# Swapping side chains on a minibinder for a polyketide cyclase/dehydrase

The target is a polyketide cyclase/dehydrase from Eurotiales.

Target sequence: MIEAQIEIAASPSQVREVLLDFSKYPEWHTNFVKLLESEDNTRSLQSLEPGDKIKCDIDGMQFTAEIKENSDSLYQWQGPPVFGLIAGLHSFHMESANNGASTIFKQTEKFTGPISFLMTPTLLGRKMLGQYNQFNRDLKTRVEAMK

Starting minibinder: SEQDVRKFKQFQQKAVATLRNDLKGAKRMAEEHPGLKEEAENIRRFLKRTLRRLRKRLRPLLKYVQREGHKEPTRLAKYFIKEVSELLS

Structure prediction before any mutation:
């Protein structure tokens, strides 16, 4: 499993608002998350429910995933298998800290499938861990600047 | 589909490059740091085991895409197995 976390000096709802407004990403994150939108691009990311589809472009890899969770503390999607070999479950965790004044923000990817053993932080997951840490730093900077 | 073929090719290239570079890194570790020779050998054993395991998982995929008549996926799967086998030799 790939996991990166950071503490953001803002409430979970403030973090979630920035996280799920992809229209503003060019202002704070231009790296590897290239697209997040509803399947037909008519709904906000905040409005997607379990079973709905999300179109993604992650580091040039384009796919349509299925939303698994959308709560105040968890936004999660299931990526489709690549030739039945590997699939990723992506999670954004937003846990309240310091009596709601801050957030422990955690980004994770859990891999399944016959070749998922390749996706450790020391092998093929190495770049992804770095990307998640950079995303978390960019998000922290953006959210804290809005206060 | 063309998207699935593109994703498979990208994954193959990343996987092979990473495993090749890590094998070279373990060799360099042993050559440049004699006190780490046992650790470098442990890393090489782990990488070789990982490569054998990967090859084992790729063979059923090759059989499937061959049976279904998918020419480009068949070619890519054969090439992936070939690259893995070369790293094991």
């Amino acid at each position: 499993m790939i996991e990166a976390q950071i503490e953001i000096a803002a409430s979970p709802s403030q973090v979630r608002e920035v996280l799920l407004d992809f229209s503003k990403y060019p202002e704070w994150h231009t790296n590897f998350v290239k697209l997040l939108e509803s399947e037909d691009n008519t709904r906000s990311l905040q409005s997607l429910e379990p079973g709905d589809k999300i179109k993604c472009d992650i580091d040039g890899m384009q796919f349509t995933a299925e939303i698994k969770e959308n709560s105040d503390s968890l936004y999660q999607w299931q990526g489709p298998p690549v030739f039945g070999l590997i699939a990723g479950l992506h999670s954004f965790h937003m846990e309240s800290a310091n009596n709601g004044a801050s957030t422990i923000f955690k980004q994770t990817e859990k891999f399944t499938g016959p070749i998922s053993f390749l996706m450790t932080p020391t092998l093929l997951g190495r770049k992804m861990l770095g990307q998640y840490n950079q995303f978390n730093r960019d998000l922290k900077t953006r959210v804290e600047a809005m206060k | 589909s063309e998207q699935d073929v593109r994703k498979f090719k990208q994954f193959q290239q990343k996987a092979v490059a990473t495993l090749r570079n890590d094998l070279k890194g373990a060799k360099r570790m042993a050559e440049e740091h004699p006190g780490l020779k046992e650790e470098a050998e442990n890393i090489r054993r782990f990488l070789k085991r990982t490569l054998r395991r990967l090859r084992k998982r790729l063979r059923p995929l090759l059989k499937y895409v061959q049976r279904e008549g998918h020419k480009e996926p068949t070619r890519l799967a054969k090439y992936f197995i070939k690259e893995v086998s070369e790293l094991l030799s």

Every structure and binding outcome here is computed, and none has been measured.

1. Per the model, Gln3Phe in the binder's first helix probably lowers affinity sharply. The glutamine only grazes the target's Gln62, yet with phenylalanine the binder can no longer be placed reliably. A bulky, nonpolar ring may suit this polar neighbor poorly, though so faint a contact hardly explains the size of the drop. The starting design remains the current lead.

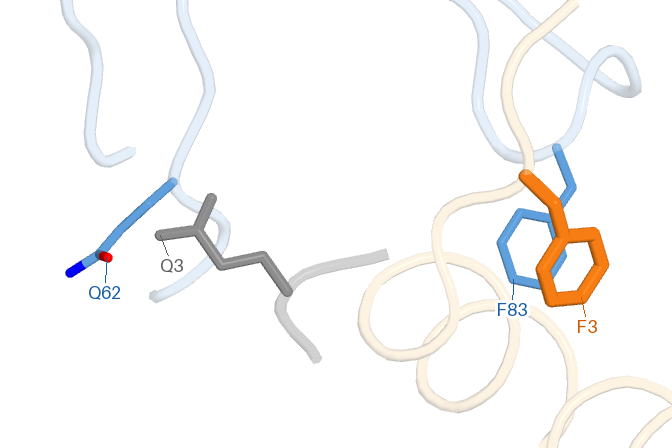
Gln3Phe is overlaid on the earlier pose, with the old side chain in gray, the new one in orange, and the target's Gln62 and Phe83 in blue. Each close-up shows one of several predicted models, with close polar atoms joined by dashes; the text goes by what most predictions agree on, which may be fewer bonds.

2. The model says Arg57Met, in the second helix, greatly weakens the interface. Arginine lies against the target's Pro114 and Ile115, while the methionine mutant has no dependable docked position. Methionine should be chemically comfortable beside these nonpolar residues, so the contacts leave the loss unexplained. The swap is dropped.

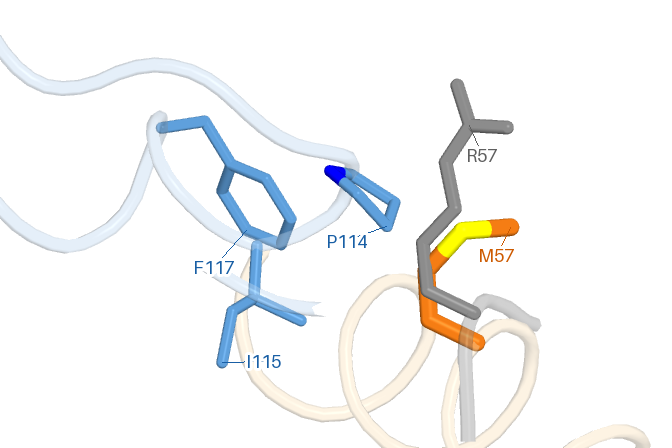
Arg57Met is shown with the target's Pro114, Ile115 and Phe117.

3. The first helix is modified through Val5Met, and predicted affinity falls steeply. Valine just brushes the target's Phe83, and with the longer methionine the binder's placement becomes uncertain. That leaves no trustworthy new contacts from which to read a cause, and the starting design stays.

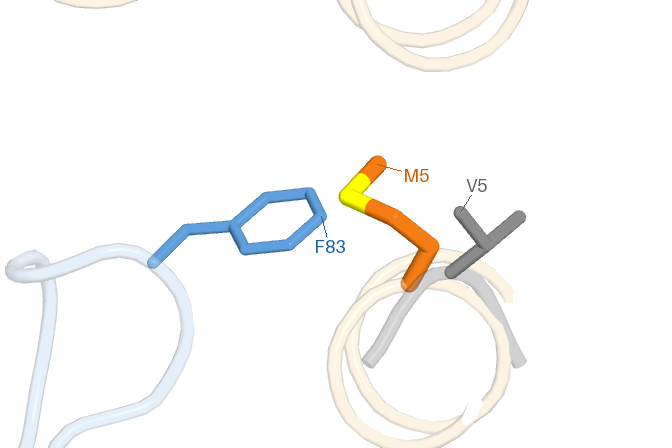
Val5Met is laid onto the earlier pose beside the target's Phe83.

4. Per the model, Asp4Asn probably costs a great deal of affinity. This first-helix aspartate rests against the target's Phe83, and the mutant finds no convincing fit. Asparagine is nearly the same size but neutral, so the charge may matter, although a contact with phenylalanine does not show why. Asp4 is retained.

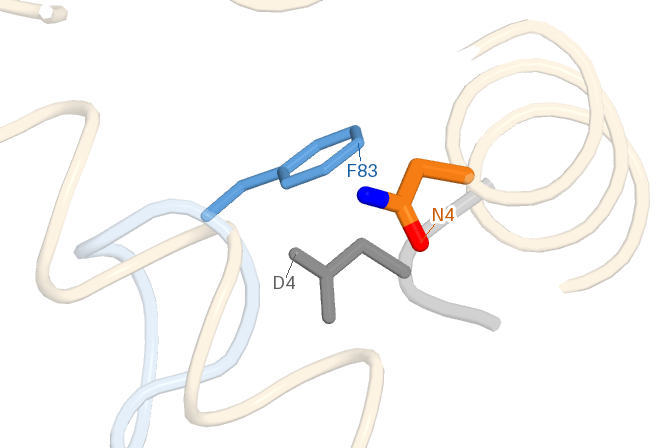
Asp4Asn is superimposed on the earlier pose next to the target's Phe83.

5. The model says Leu19Phe, farther along the first helix, strengthens the interface. Leucine touches the target's Leu123, and phenylalanine keeps that contact while also reaching Leu118. The larger ring probably buries more of this greasy patch, shielding it from water. This mutant becomes the current lead.

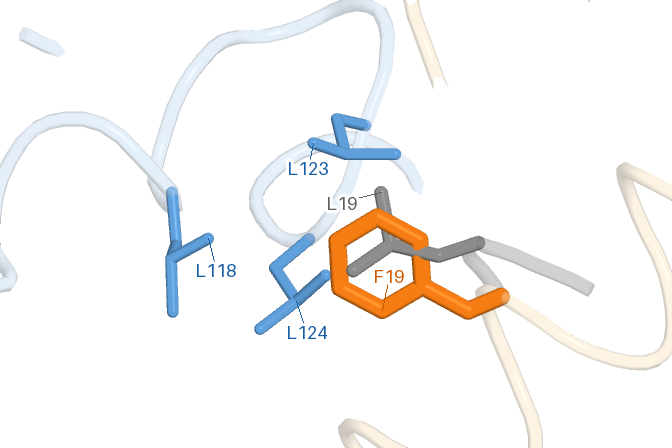
Leu19Phe appears with the target's Leu118, Leu123 and Leu124.

6. With Arg53Asp in the second helix, the binder's predicted affinity falls a long way. Both side chains contact the target's Phe117, so no partner is lost. Arginine can lay its long chain and flat, positive tip against an aromatic ring, and a short, negative aspartate is probably a poor substitute. The current lead keeps Arg53.

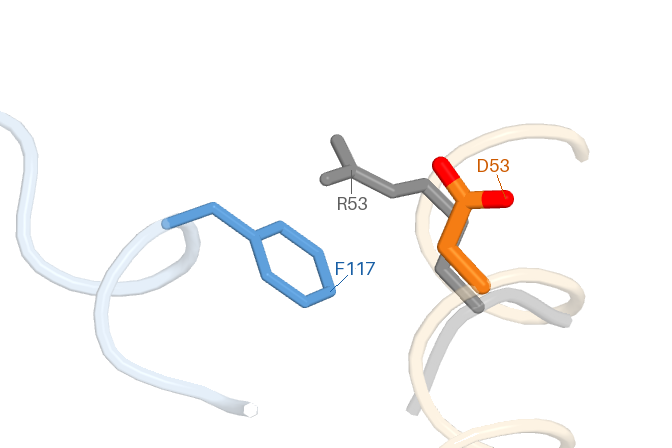
Arg53Asp is shown beside the target's Phe117.

7. Per the model, Asp4Leu probably lowers affinity severely. Leucine looks like a natural partner for the target's Phe83, which the aspartate touches, but the mutant cannot be docked with confidence. Since asparagine also fares badly, the acidic group may have a role of its own, perhaps stabilizing the start of the helix. The swap is discarded.

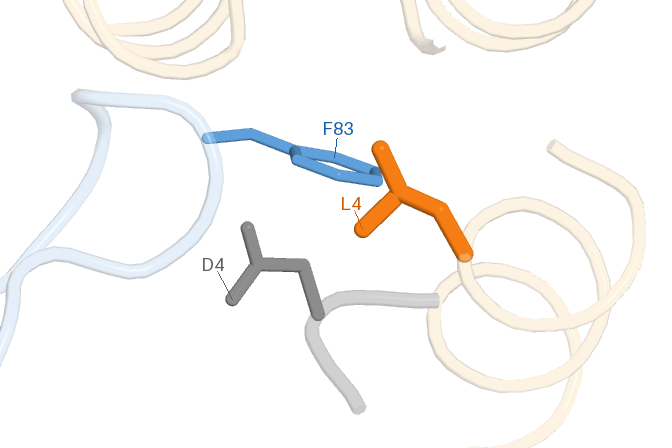
Asp4Leu is overlaid on the earlier pose near the target's Phe83.

8. The model says Arg53Phe weakens the interface drastically. The arginine's contact with the target's Phe117 gives way to an uncertain arrangement of the whole complex, with no reliable sign of ring stacking. Together with the aspartate result, this suggests that arginine's reach or positive charge matters here. The current lead stands.

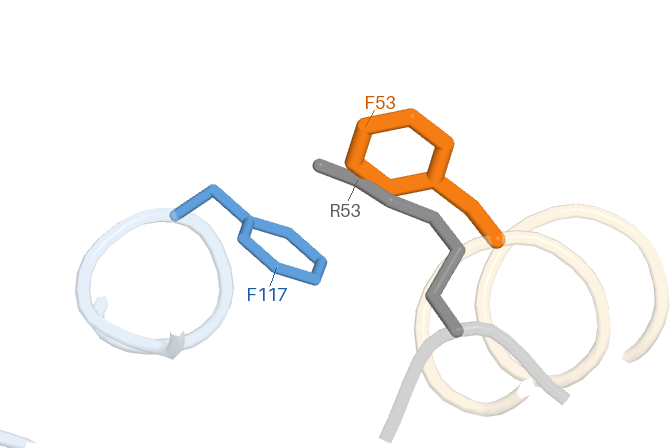
Arg53Phe is drawn with the target's Phe117.

9. The binder is again modified through Val5Met, now alongside Phe19, and predicted affinity holds steady. Methionine settles against the target's Phe83, which valine only skims, but the fuller contact brings no clear gain and is not kept. The same swap is very costly in the starting design, so Phe19 may make the interface more forgiving.

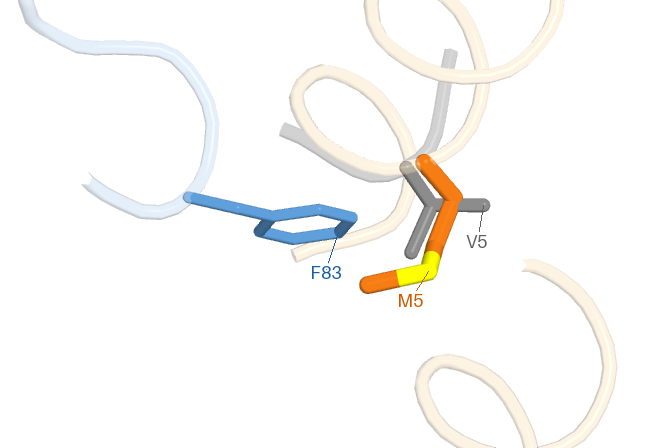
Val5Met appears next to the target's Phe83.

10. Per the model, Phe46Pro in the second helix probably does not alter affinity much. The ring has only a glancing contact with the target's Leu123, and proline has no lasting one. The binder's Arg57 also slips off the target's Ile115. Proline usually strains a helix, so this tolerance deserves caution, but it suggests that Phe46 adds little to the interface. The swap is set aside.

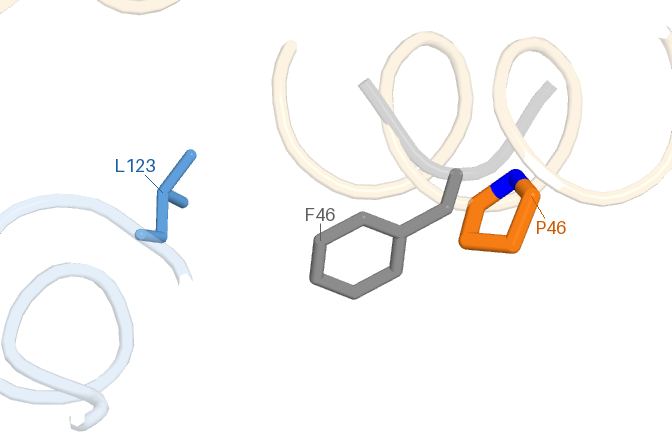
Phe46Pro is shown with the target's Leu123.

11. The model says Lys7Leu, in the first helix, strengthens the interface. In the current lead, lysine lies against the target's Phe63 and Val82, and leucine adds Met61. Nearby, the binder's Gln3 gains contact with the target's Phe63 and a hydrogen bond to its Thr64 backbone, while the binder's Arg6 bonds to the target's Gln62 backbone. An uncharged side chain probably suits this nonpolar patch and lets the helix seat more closely. Leu7 is carried forward.

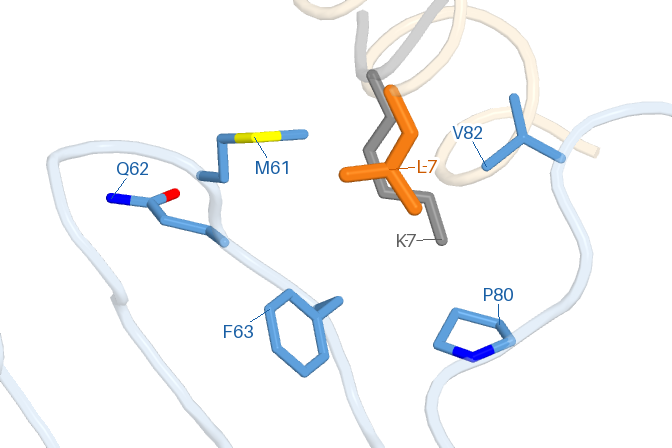
Lys7Leu is drawn among the target's Met61, Gln62, Phe63, Pro80 and Val82.

12. Lys14Phe changes the middle of the first helix, and predicted affinity rises. Lysine forms a salt bridge with the target's Asp59, whereas phenylalanine leans on the target's Leu124 and Lys127. Salt bridges must compete with water, so covering a leucine and perhaps the hydrocarbon stem of a lysine may be worth more. Phe14 joins the current lead.

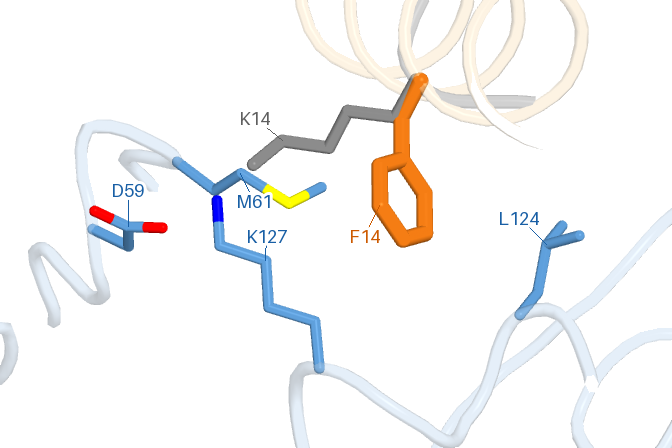
Lys14Phe appears with the target's Asp59, Met61, Leu124 and Lys127.

13. Per the model, Phe14Thr/Arg53Tyr probably lowers affinity by a wide margin. The small threonine loses the ring's contacts with the target's Leu124 and Lys127, while tyrosine still meets the target's Phe117. Either the lost packing or the removal of Arg53 could be responsible, and this double mutant cannot separate them. Neither swap is kept.

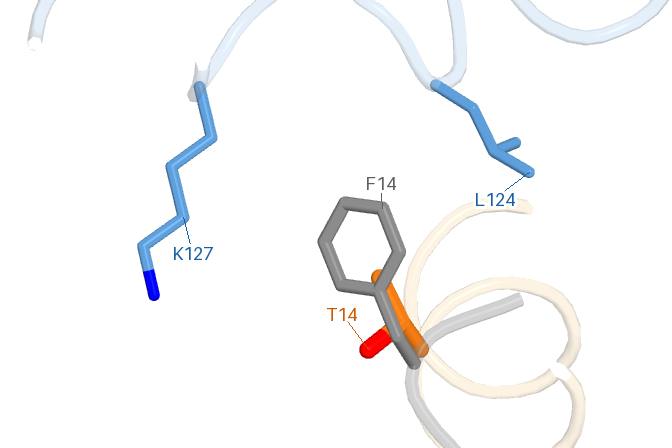
Phe14Thr is shown with the target's Leu124 and Lys127.

14. The model says Leu7Val leaves the interface about as strong as before. The shorter valine holds on to the target's Met61 and Val82 but misses Phe63, and the binder's Arg6 loses its hydrogen bond to the target's Gln62 backbone. Nonpolar character seems to count for more than exact length here. With no clear gain, Leu7 stays.

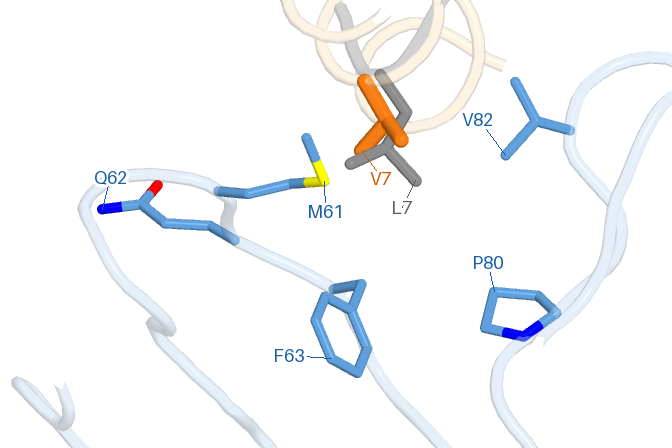
Leu7Val is drawn among the target's Met61, Gln62, Phe63, Pro80 and Val82.

15. The first helix is modified through Gln10Thr, and predicted affinity holds steady. Glutamine hydrogen-bonds to the target's Gly60 backbone and rests on Met61, while threonine only brushes that methionine. The bond appears dispensable, perhaps because water can satisfy the same groups. The current lead keeps Gln10.

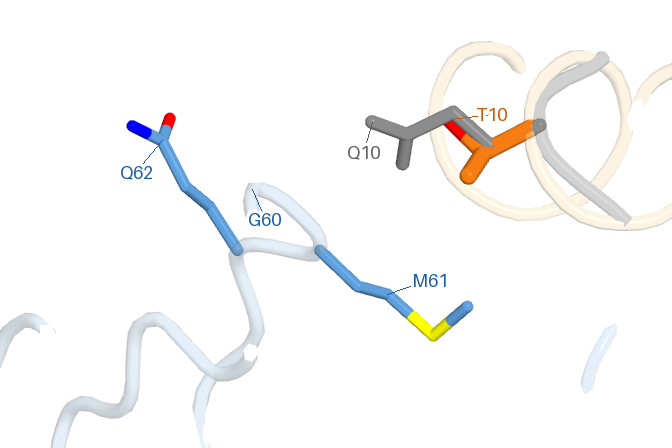
Gln10Thr appears beside the target's Gly60, Met61 and Gln62.

16. Per the model, Phe8Leu/Arg57Val probably leaves affinity about the same. Phe8 spans the target's Val82, Phe83 and Leu85, of which leucine keeps only Phe83. Valine gives up arginine's hydrogen bond to the target's Pro114 backbone but touches both Pro114 and Ile115. The binder's Phe11 and Leu54 also lose the target's Ile86 and Ile115, respectively. The swaps may each be mild or may offset one another, and neither is adopted.

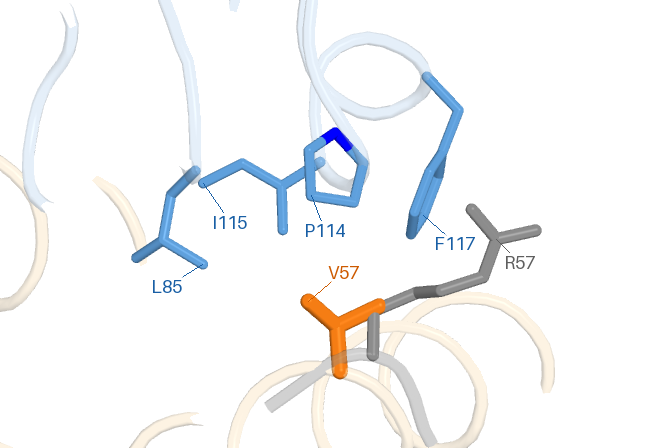
Arg57Val is shown with the target's Leu85, Pro114, Ile115 and Phe117.

17. The model says Gln3His leaves the strength of the interface essentially intact. Glutamine touches the target's Phe63 and bonds to its Thr64 backbone, while histidine makes no persistent contact. The bond from the binder's Arg6 to the target's Gln62 also disappears, so these polar links probably contribute little. Unlike the earlier phenylalanine, histidine is polar and sits in a design with higher predicted affinity, and either could explain the tolerance. Gln3 stays.

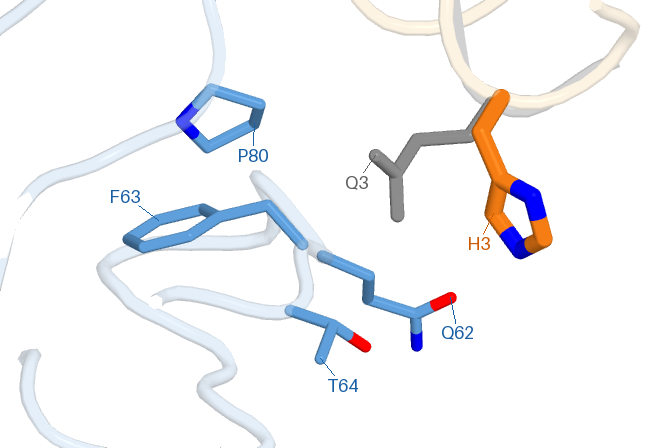
Gln3His is drawn with the target's Gln62, Phe63, Thr64 and Pro80.

18. Leu61Phe/Pro73Ala modifies the second and third helices, and predicted affinity rises. Both positions keep their target partners: Phe83 and Leu85 for residue 61, and Phe83 for residue 73. In the first helix, Asp4 gains contact with the target's Val82 and a hydrogen bond to its Phe83 backbone, Val5 settles against that same Phe83, and Phe8 loses the target's Val82. A larger ring and a helix-friendly alanine may improve the fit around this target loop, though neither can be credited alone. Both are kept.

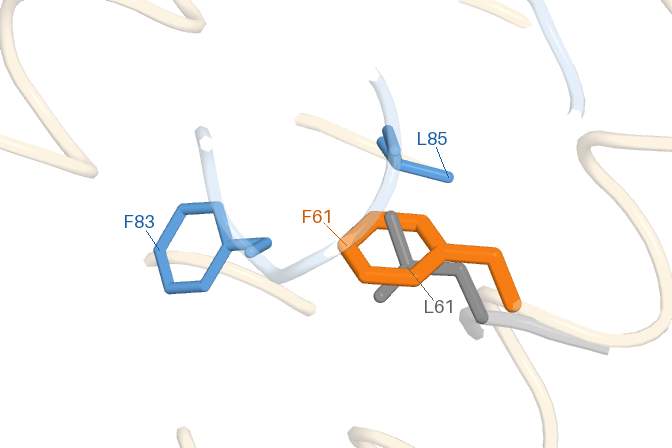
Leu61Phe appears with the target's Phe83 and Leu85.

The best design overall is Lys7Leu/Lys14Phe/Leu19Phe/Leu61Phe/Pro73Ala, which is predicted to bind far better than the start.

Final sequence: SEQDVRLFKQFQQFAVATFRNDLKGAKRMAEEHPGLKEEAENIRRFLKRTLRRLRKRLRPFLKYVQREGHKEATRLAKYFIKEVSELLS

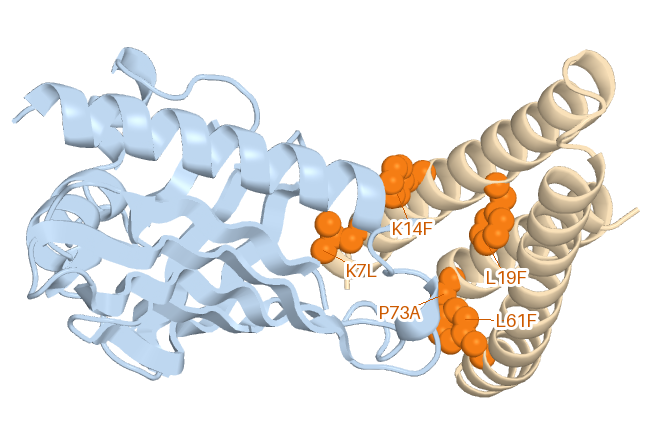
The whole final complex shows the target in pale blue and the binder in pale orange, with side chains that differ from the start as orange spheres.

The predictions favor a binder that covers this target's nonpolar patches, chiefly with its first helix. Position 7 suits leucine or valine against the target's Met61 and Val82. Positions 14 and 19 suit phenylalanine against the target's Leu118, Leu123 and Leu124, a surface they share with the binder's broadly contacting but untested Phe11. Around the target's Phe83 and Leu85, the favored pairing is phenylalanine at binder position 61 with alanine at 73.

The predictions also favor keeping certain charges: the binder's Asp4 beside the target's Phe83, and its Arg53 against the target's Phe117. Every mutant that replaces either fares far worse, so a nonpolar neighbor is not reason enough for a nonpolar swap. Hydrogen bonds from binder positions 3, 6 and 10 to the target's backbone look more negotiable. The other swaps to avoid are Gln3Phe and Arg57Met, at least in the starting design, though Val5Met shows that a swap's predicted cost can depend on the rest of the binder.